Substitutions in an antibody Fv against a carboxypeptidase-like regulatory domain-containing protein

The target was a carboxypeptidase-like regulatory domain-containing protein from Nocardiopsaceae, possibly one domain of it.

Target (residues unprefixed): MTAITGTVYDSSGQPVEGVNIQWSSNEDPPVSSHERGSRTIDDGSYRLVLHRGSWDVHGTKDGTGTEVETVVLGADDAVVDLHFP

Starting Fv (heavy chain H:, light chain L:, each numbered sequentially): VH: QVQLVQSGSELKKPGASVKVSCKASGYTFTEYGINWVRQAPGQGLEWMGWINTYTGTPTYAQGFTGRFVFSLDTSVSTAYLQISSLKAEDTAVYYCARDFVAGHGWGPSWHGMDVWGQGTTVTVSS VL: DIQMTQSPSTLSASVGDRVTITCRASQSIYKYLAWYQQKPGKAPKLLIYKASNLQSGVPSRFSGSGSGTEFTLTISSLQPDDFATYYCQQLFVWSTTFGQGTKLEIK

The predicted pose of the binder on its target:
Amino acid sequence: MTAITGTVYDSSGQPVEGVNIQWSSNEDPPVSSHERGSRTIDDGSYRLVLHRGSWDVHGTKDGTGTEVETVVLGADDAVVDLHFP
Amino acid sequence: QVQLVQSGSELKKPGASVKVSCKASGYTFTEYGINWVRQAPGQGLEWMGWINTYTGTPTYAQGFTGRFVFSLDTSVSTAYLQISSLKAEDTAVYYCARDFVAGHGWGPSWHGMDVWGQGTTVTVSS
Amino acid sequence: DIQMTQSPSTLSASVGDRVTITCRASQSIYKYLAWYQQKPGKAPKLLIYKASNLQSGVPSRFSGSGSGTEFTLTISSLQPDDFATYYCQQLFVWSTTFGQGTKLEIK
């Protein structure tokens, strides 16, 4: 299991607290996860621990979402920043 | 076999309360989120919300933040929907449905719902 | 909320026909769309996840396509068992929403 970390930014480039992090397996069939939830803290950062493989990740807050980022999670942790449009 | 079995149909008067149960079997209950979906007679599907079965934290769709309460009893692998102060417009079939893949975020799985209960008809009439 | 609009509302077809059902989103949902089949008196059944992936046990005559705001469900050769109501669902944001449904009837 490896981690995805990063920061969520608003359209003006400022970090956003309280963003719910959503993830989805790109495998067929999709891979389940043990992760129970991830939300950005006061500096806009988040951490998400997943199995290796391909994942889509995005953030949601107040009924809107960031762009979706695809990451192939290997042996090393990955950094994925997310941006509200 | 993975299944969700709901409690039987209910006939209620306006102002009463109802509690619908949804008992899971064939899988680890706390690993998969549970959705509640309403279908009024002759109408389409309406997502009511979702409950994180690991933390017990519910999330309600807009319009379901008042009289509707989701809860769990993990000792018997069961989710509950309670509706208070019943109104005639609450007449519907109520479904529970499990997230397709295990793992909880702050809402339902992006893959949809693969296992559904049989539905519980709640009829509210004077 | 993201609004999902299905067309047509009702479709009449014959066994053996190729049919398509369209679902449009009010904003991009990327590929995060599911299709369900529902027969009268029964719970919905998941057919397709993430726009184009066929759920286990679903006949191969069903297929899905699309991304962004426009999606289609196709039945390549309609069978008697396929007369039902079909729903799309966006799963891009946690406040997921269904389309209003498309009733597929025998001609």
């Amino acid at each position: 299991m490896t981690a995805i970390t990063g920061t969520v930014y608003d359209s003006s480039g400022q970090p956003v607290e309280g963003v719910n992090i959503q993830w989805s397996s790109n495998e067929d069939p999709p891979v389940s996860s043990h992760e129970r939830g991830s939300r950005t803290i006061d500096d806009g950062s988040y951490r998400l621990v997943l199995h290796r493989g391909s994942w889509d990740v995005h953030g949601t807050k107040d009924g809107t979402g960031t762009e979706v980022e695809t990451v192939v999670l290997g042996a090393d942790d990955a950094v994925v920043d997310l941006h509200f449009p | 076999q993975v299944q969700l079995v709901q409690s039987g149909s209910e006939l209620k008067k306006p102002g009463a309360s109802v509690k619908v149960s949804c008992k899971a079997s064939g899988y680890t209950f706390t690993e998969y989120g549970i959705n509640w979906v309403r279908q009024a007679p002759g109408q389409g599907l309406e997502w009511m919300g979702w409950i994180n079965t690991y933390t017990g934290t519910p999330t309600y769709a807009q319009g379901f933040t008042g009289r509707f309460v989701f809860s769990l009893d993990t000792s018997v692998s069961t989710a509950y929907l309670q509706i208070s102060s019943l109104k005639a417009e609450d007449t519907a079939v109520y479904y529970c449905a499990r997230d397709f893949v295990a793992g909880h975020g702050w809402g339902p799985s992006w893959h949809g719902m693969d296992v559904w209960g049989q539905g519980t008809t709640v009829t509210v009439s004077s | 909320d993201i609004q999902m609009t299905q067309s047509p509302s009702t479709l009449s077809a014959s066994v053996g026909d190729r049919v398509t059902i369209t679902c449009r989103a009010s904003q991009s949902i990327y590929k995060y769309l599911a299709w369900y089949q529902q027969k009268p008196g029964k719970a919905p059944k998941l057919l397709i996840y993430k726009a184009s992936n066929l759920q286990s046990g679903v006949p191969s005559r069903f297929s899905g396509s699309g991304s962004g705001t426009e999606f289609t469900l196709t039945i390549s050769s309609l069978q008697p068992d396929d007369f039902a109501t079909y729903y799309c669902q966006q799963l891009f944001v946690w406040s997921t929403t269904f389309g209003q449904g498309t009733k597929l009837e025998i001609k």

All structures and binding outcomes here were predicted by computer, and none was measured.

1. The first variant carried L:Asn53→Lys in CDR-L2, where the asparagine grazed the target's Asp28. It matched the starting design in silico and was not kept. Despite its opposite charge, the lysine found no stable partner, and L:Tyr49 lost its hydrogen bond to Asp28.

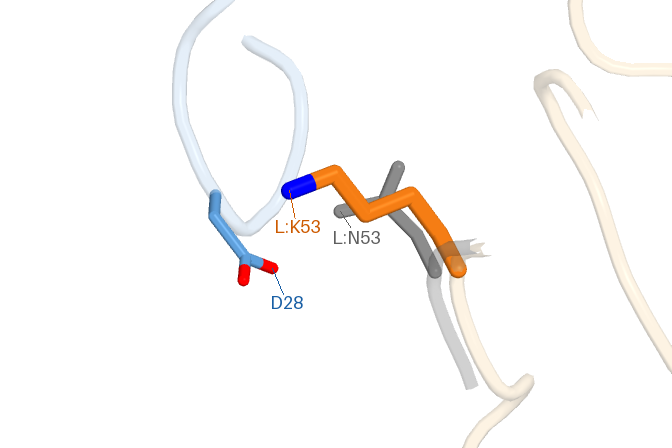
L:Asn53→Lys near Asp28, with the old side chain gray, the new one orange and target residues blue. Each close-up shows one of several predicted models, with close polar atoms joined by dashes; a bond that most other predictions lack is treated as absent in the text.

2. H:Trp106→Asn in CDR-H3 was paired with L:Phe92→Gln in CDR-L3. The tryptophan lay against Asn20 and Gly37 through Arg39, hydrogen-bonding to the Ser38 backbone; the phenylalanine contacted His58 and Val68, with a backbone hydrogen bond to His58. This variant underperformed in silico and yielded no reliable binding geometry. Losing broad aromatic surfaces probably hurt, though the blame could not be divided.

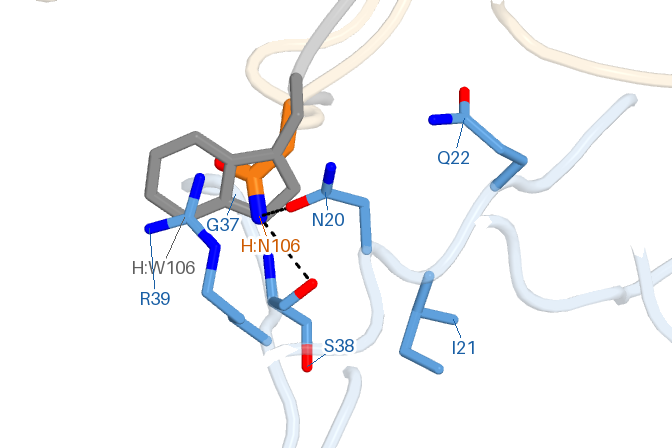
H:Trp106→Asn with Asn20, Gln22 and Gly37 through Arg39.

3. H:Thr30→Tyr changed a CDR-H1 residue with no lasting contact, while H:Ala102→Leu changed a CDR-H3 residue whose backbone bonded to Ser32 and Ser33. The pair made no appreciable difference in silico. The tyrosine only brushed His34, and the leucine kept the Ser33 bond. H:Gly103 gained a bond to Trp23, but H:His104 lost its backbone pairing with Glu35 and Gly37, suggesting that the loop merely traded contacts.

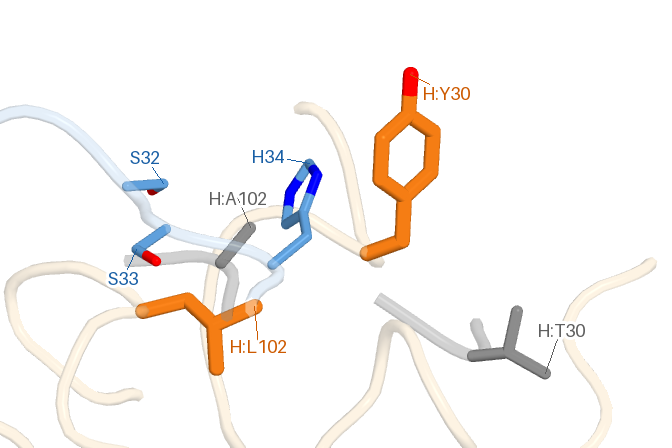
H:Ala102→Leu and H:Thr30→Tyr beside Ser32, Ser33 and His34.

4. L:Phe92→Arg replaced the ring lying against His58 and Val68. In silico, the variant ran level with the starting design. Arginine hydrogen-bonded to His58 and the Thr66 backbone, so polar contacts apparently compensated for the lost packing.

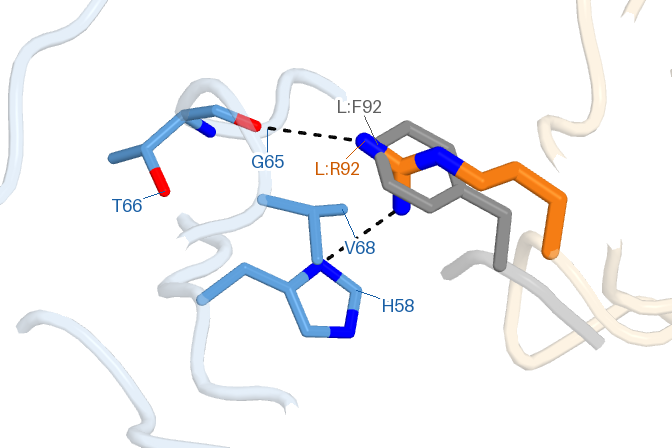
L:Phe92→Arg among His58, Gly65, Thr66 and Val68.

5. L:Lys50→Tyr removed a CDR-L2 amine that hydrogen-bonded to Ser24, Asn26 and the Ser25 backbone. The variant underperformed badly in silico, and no dependable complex emerged. With these neighbouring residues, a rigid ring probably could not replace the flexible lysine's polar network.

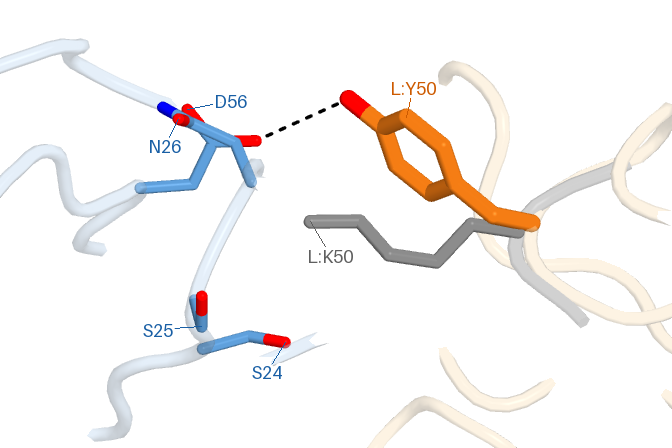
L:Lys50→Tyr facing Ser24, Ser25, Asn26 and Asp56.

6. H:Gly103→Ser and H:Trp110→Thr both altered CDR-H3. The glycine paired with the Ser33 backbone, and the tryptophan spanned the strand residues Gln22, Ser24, Asp56 and His58. The variant outperformed the starting design by a wide margin in silico and became the current lead. The serine only skimmed Ser33, while the threonine touched and hydrogen-bonded to Ser24. H:His111 now reached Ser25 and L:Tyr32 reached Ser24, so removing bulk may have let neighbours settle closer, although neither substitution was tested alone.

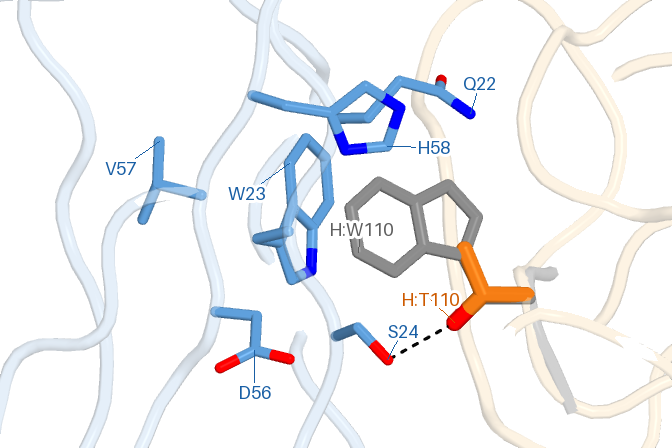
H:Trp110→Thr over Gln22, Ser24, Asp56 and His58.

7. L:Tyr32→Leu in CDR-L1 accompanied L:Lys50→Tyr. The original tyrosine contacted Ser24, Asp56 and Val68 and hydrogen-bonded to Asp56; the lysine bonded to Ser24 through Asn26. In silico the variant held even with the current lead, which stayed. Leucine made only glancing contacts, while the new tyrosine leaned on Asn26 and took over the Asp56 bond. Room freed at L:32 or H:110 might explain why a ring at L:50 was now tolerated.

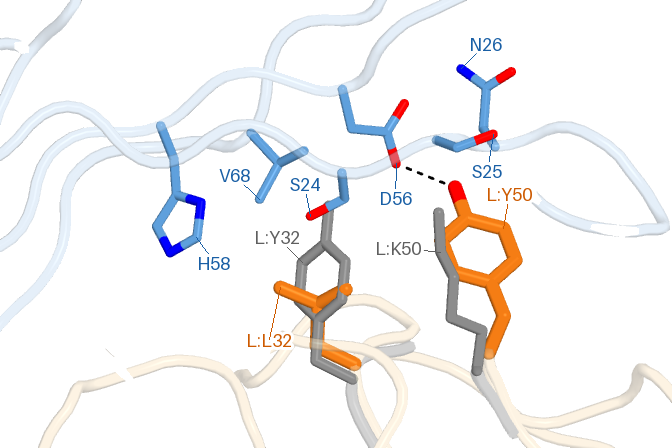
L:Lys50→Tyr and L:Tyr32→Leu around Ser24, Asn26, Asp56, His58 and Val68.

8. H:Thr110→Ile exchanged the residue hydrogen-bonded to Ser24 for a purely hydrocarbon side chain. It heavily underperformed the current lead in silico. Isoleucine still touched Ser24 but could not bond to it, H:His111 shifted from Ser25 to a bond with Ser24, and L:Tyr32 lost Ser24. Burying a nonpolar group against this polar patch was probably unfavorable.

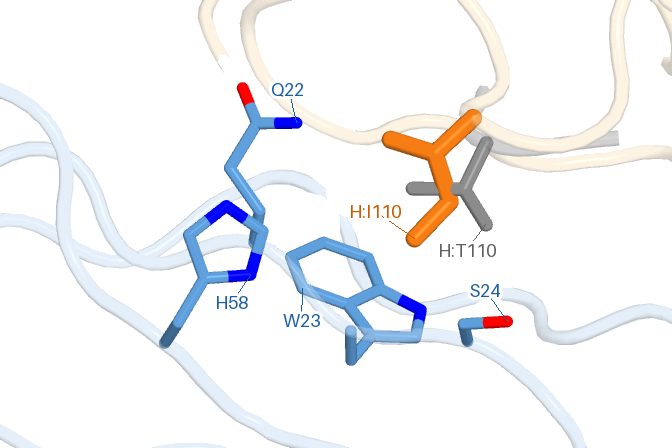
H:Thr110→Ile near Gln22, Trp23, Ser24 and His58.

9. H:Glu31→Ile changed a CDR-H1 residue resting on His34. Performance in silico was essentially unchanged. Isoleucine kept that contact, suggesting that charge mattered little there. Elsewhere, a salt bridge appeared between L:Lys50 and Asp56.

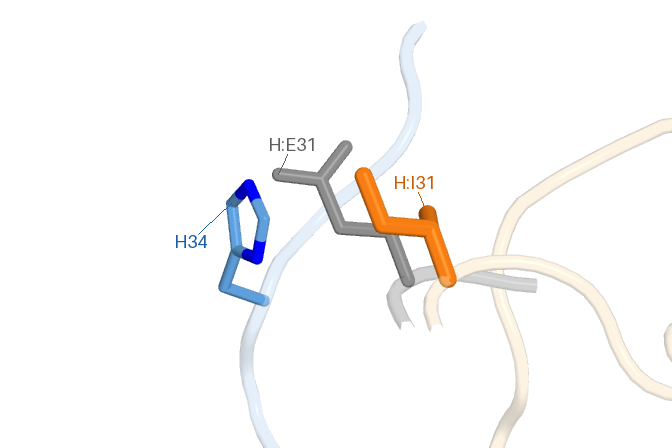
H:Glu31→Ile next to His34.

10. L:Tyr32→Phe removed the hydroxyl from a ring that contacted Ser24, Asp56 and Val68 and hydrogen-bonded to Asp56. This variant outperformed the current lead in silico and replaced it. Phenylalanine kept the packing and added His58, L:Phe92 reached Val68, and L:Lys50 formed a salt bridge with Asp56. That bridge had brought no gain in variant 9, so a snugger ring fit was the likelier explanation.

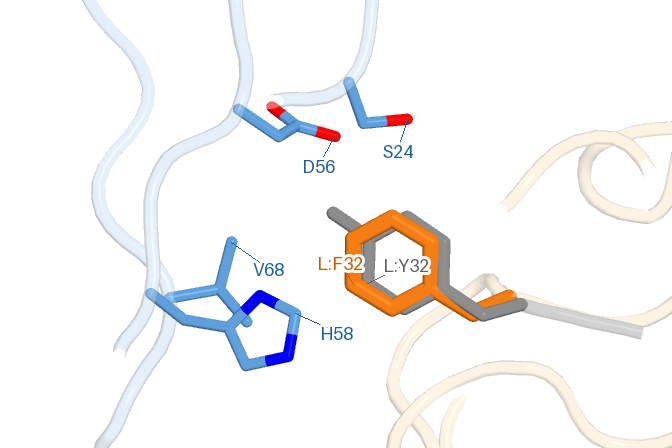
L:Tyr32→Phe against Ser24, Asp56, His58 and Val68.

11. H:Tyr32→Ser in CDR-H1 came with H:Gly105→Asp in CDR-H3. The tyrosine had only brushed the target's Ser32, and the glycine Trp23, Arg36 and Gly37. The result was a tie in silico, and neither was kept. The serine made no lasting contact, while the aspartate pressed against Trp23 and Arg36 and bonded to the Gly37 backbone. Why these added contacts brought no benefit was unclear.

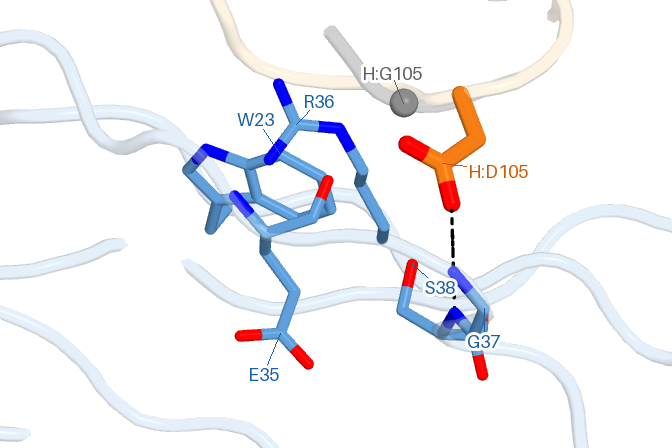
H:Gly105→Asp beside Trp23, Arg36 and Gly37.

12. H:Ala102→His and H:Thr110→Leu replaced the alanine whose backbone bonded to Ser32 and Ser33 and the threonine bonded to Ser24. Together they underperformed in silico. Histidine lost the Ser33 bond, leucine touched Ser24 without bonding, and L:Phe32 slipped off Asp56. This echoed the isoleucine result at H:110, though the histidine may have contributed.

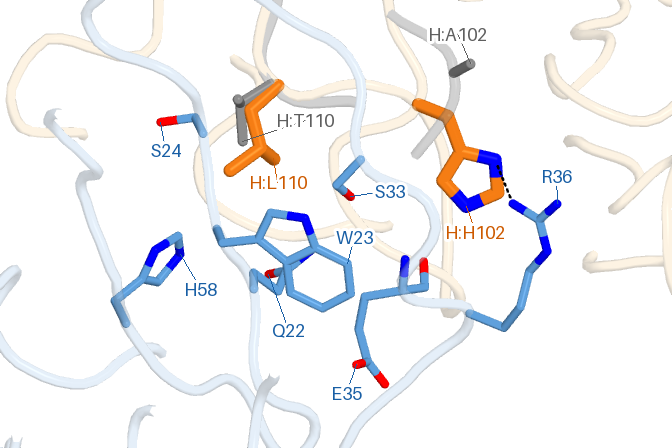
H:Ala102→His and H:Thr110→Leu with Gln22, Ser24, Ser33, Arg36 and His58.

13. L:Tyr30→His and L:Phe32→Ile changed two CDR-L1 rings, the first lying on Glu67 and Val68, the second on Ser24, Asp56, His58 and Val68. In silico, the variant underperformed severely. Histidine retained only Val68, and isoleucine scarcely reached His58. Lost coverage was the likely cost; when leucine had been tolerated at L:32, a tyrosine at L:50 had covered Asp56.

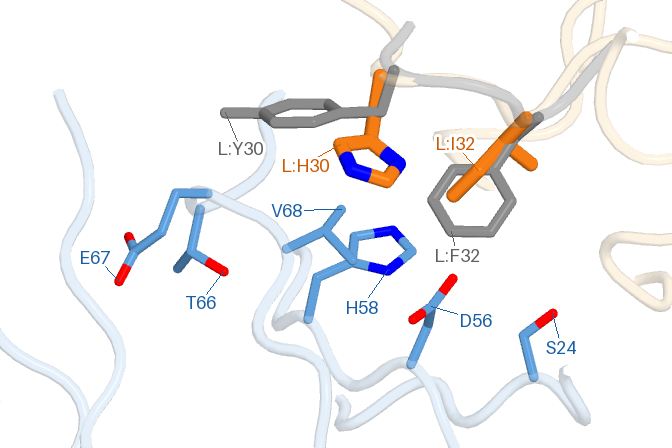
L:Phe32→Ile and L:Tyr30→His facing Ser24, Asp56, His58, Glu67 and Val68.

14. H:Glu31→Asp shortened a side chain that had no persistent contact in the current lead. The variant was on a par with it in silico. Aspartate touched His34 and H:His104 bonded to the His34 backbone, but H:31 again seemed peripheral.

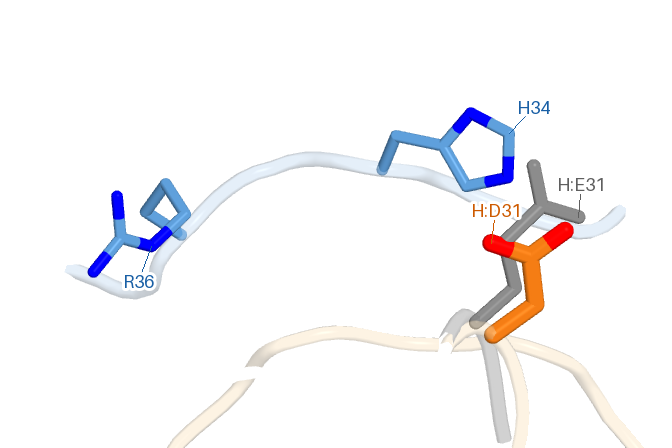
H:Glu31→Asp near His34 and Arg36.

15. H:Phe100→Arg in CDR-H3 was combined with L:Phe92→Tyr. The heavy-chain ring rested on Pro30, and the light-chain ring on His58, Gly65 and Val68. A large drop followed, with the variant underperforming in silico. Arginine found no stable partner, and the nearby bonds from H:Ala102 to Ser32 and L:Tyr49 to Asp28 disappeared. Tyrosine bonded to the Gly65 and Thr66 backbones but no longer packed against His58 or Val68. Losing the ring on Pro30 was a plausible cause, though not an isolated one.

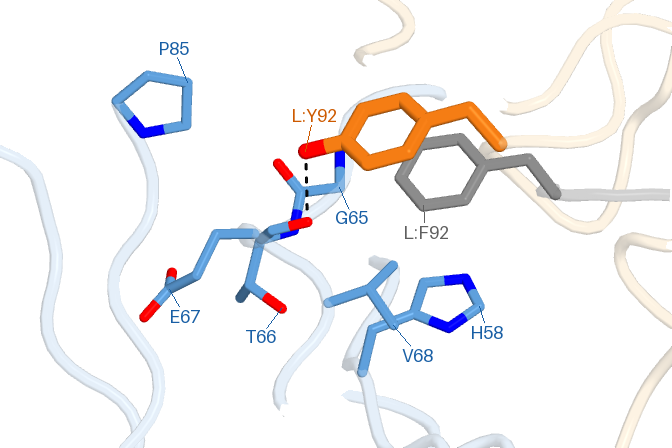
L:Phe92→Tyr among His58 and Gly65 through Val68.

16. H:Tyr32→Arg altered the residue grazing the target's Ser32, and L:Phe92→Leu the one covering His58, Gly65 and Val68. The variant underperformed the current lead in silico. Arginine made no lasting contact. Leucine touched only His58 and lost the backbone bond to it, while L:Val93 left Thr64. Since H:32 had tolerated serine, the leucine was the stronger suspect.

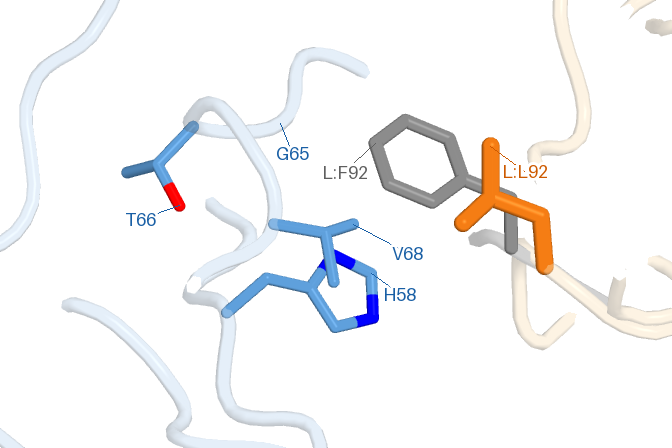
L:Phe92→Leu with His58, Gly65, Thr66 and Val68.

17. H:Thr110→Gln replaced the threonine bonded to Ser24, and L:Trp94→Pro replaced a CDR-L3 ring touching Asn20. This variant outperformed the current lead in silico and took its place. Glutamine rested on Ser24 without a hydrogen bond, so that bond was evidently dispensable in this combination. Proline settled against Gln22 and Thr60 and may have stiffened its loop. Either substitution, or both, could have supplied the gain.

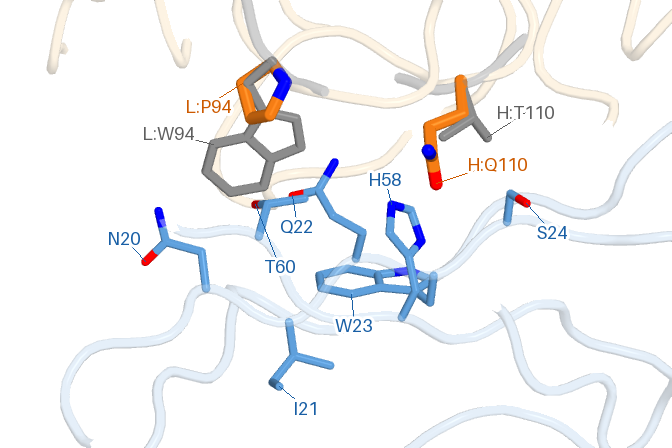
H:Thr110→Gln and L:Trp94→Pro near Asn20, Gln22, Ser24, His58 and Thr60.

Variant 17 was the best overall, far outperforming the starting design in silico with a confidently modelled interface. Relative to the start, it carried H:Gly103→Ser, H:Trp110→Gln, L:Tyr32→Phe and L:Trp94→Pro.

Final Fv: VH: QVQLVQSGSELKKPGASVKVSCKASGYTFTEYGINWVRQAPGQGLEWMGWINTYTGTPTYAQGFTGRFVFSLDTSVSTAYLQISSLKAEDTAVYYCARDFVASHGWGPSQHGMDVWGQGTTVTVSS VL: DIQMTQSPSTLSASVGDRVTITCRASQSIYKFLAWYQQKPGKAPKLLIYKASNLQSGVPSRFSGSGSGTEFTLTISSLQPDDFATYYCQQLFVPSTTFGQGTKLEIK

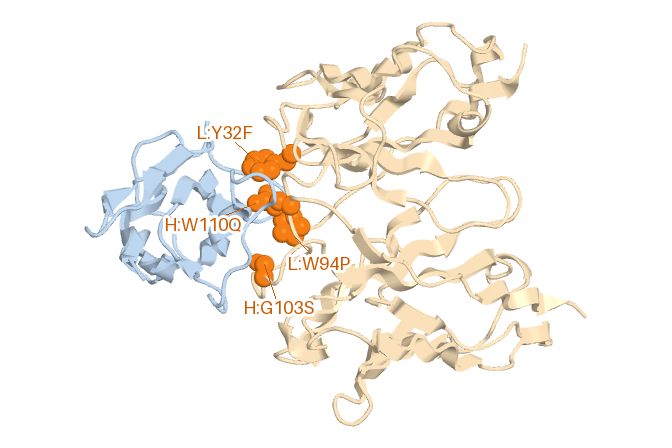
The final complex, with the target pale blue, the binder pale orange and the side chains that differ from the start as orange spheres.

The predictions favored a small or medium polar side chain at H:110, facing Ser24, and phenylalanine at L:32, over Asp56, His58 and Val68. Lysine suited L:50, bonding to Ser24 through Asn26 and pairing with Asp56. Phenylalanine at L:92 covered His58, with arginine tolerated in the starting design, and proline at L:94 fitted against Gln22 and Thr60. Paired substitutions also supported keeping the aromatics H:Phe100 on Pro30, H:Trp106 along Gly37 through Arg39, and L:Tyr30 on Val68. The predictions argued against isoleucine at H:110, probably leucine and tryptophan too, and against shrinking those aromatic contacts or replacing L:Lys50 with tyrosine on its own. Changes at H:30, H:31 and L:53 offered no predicted gain.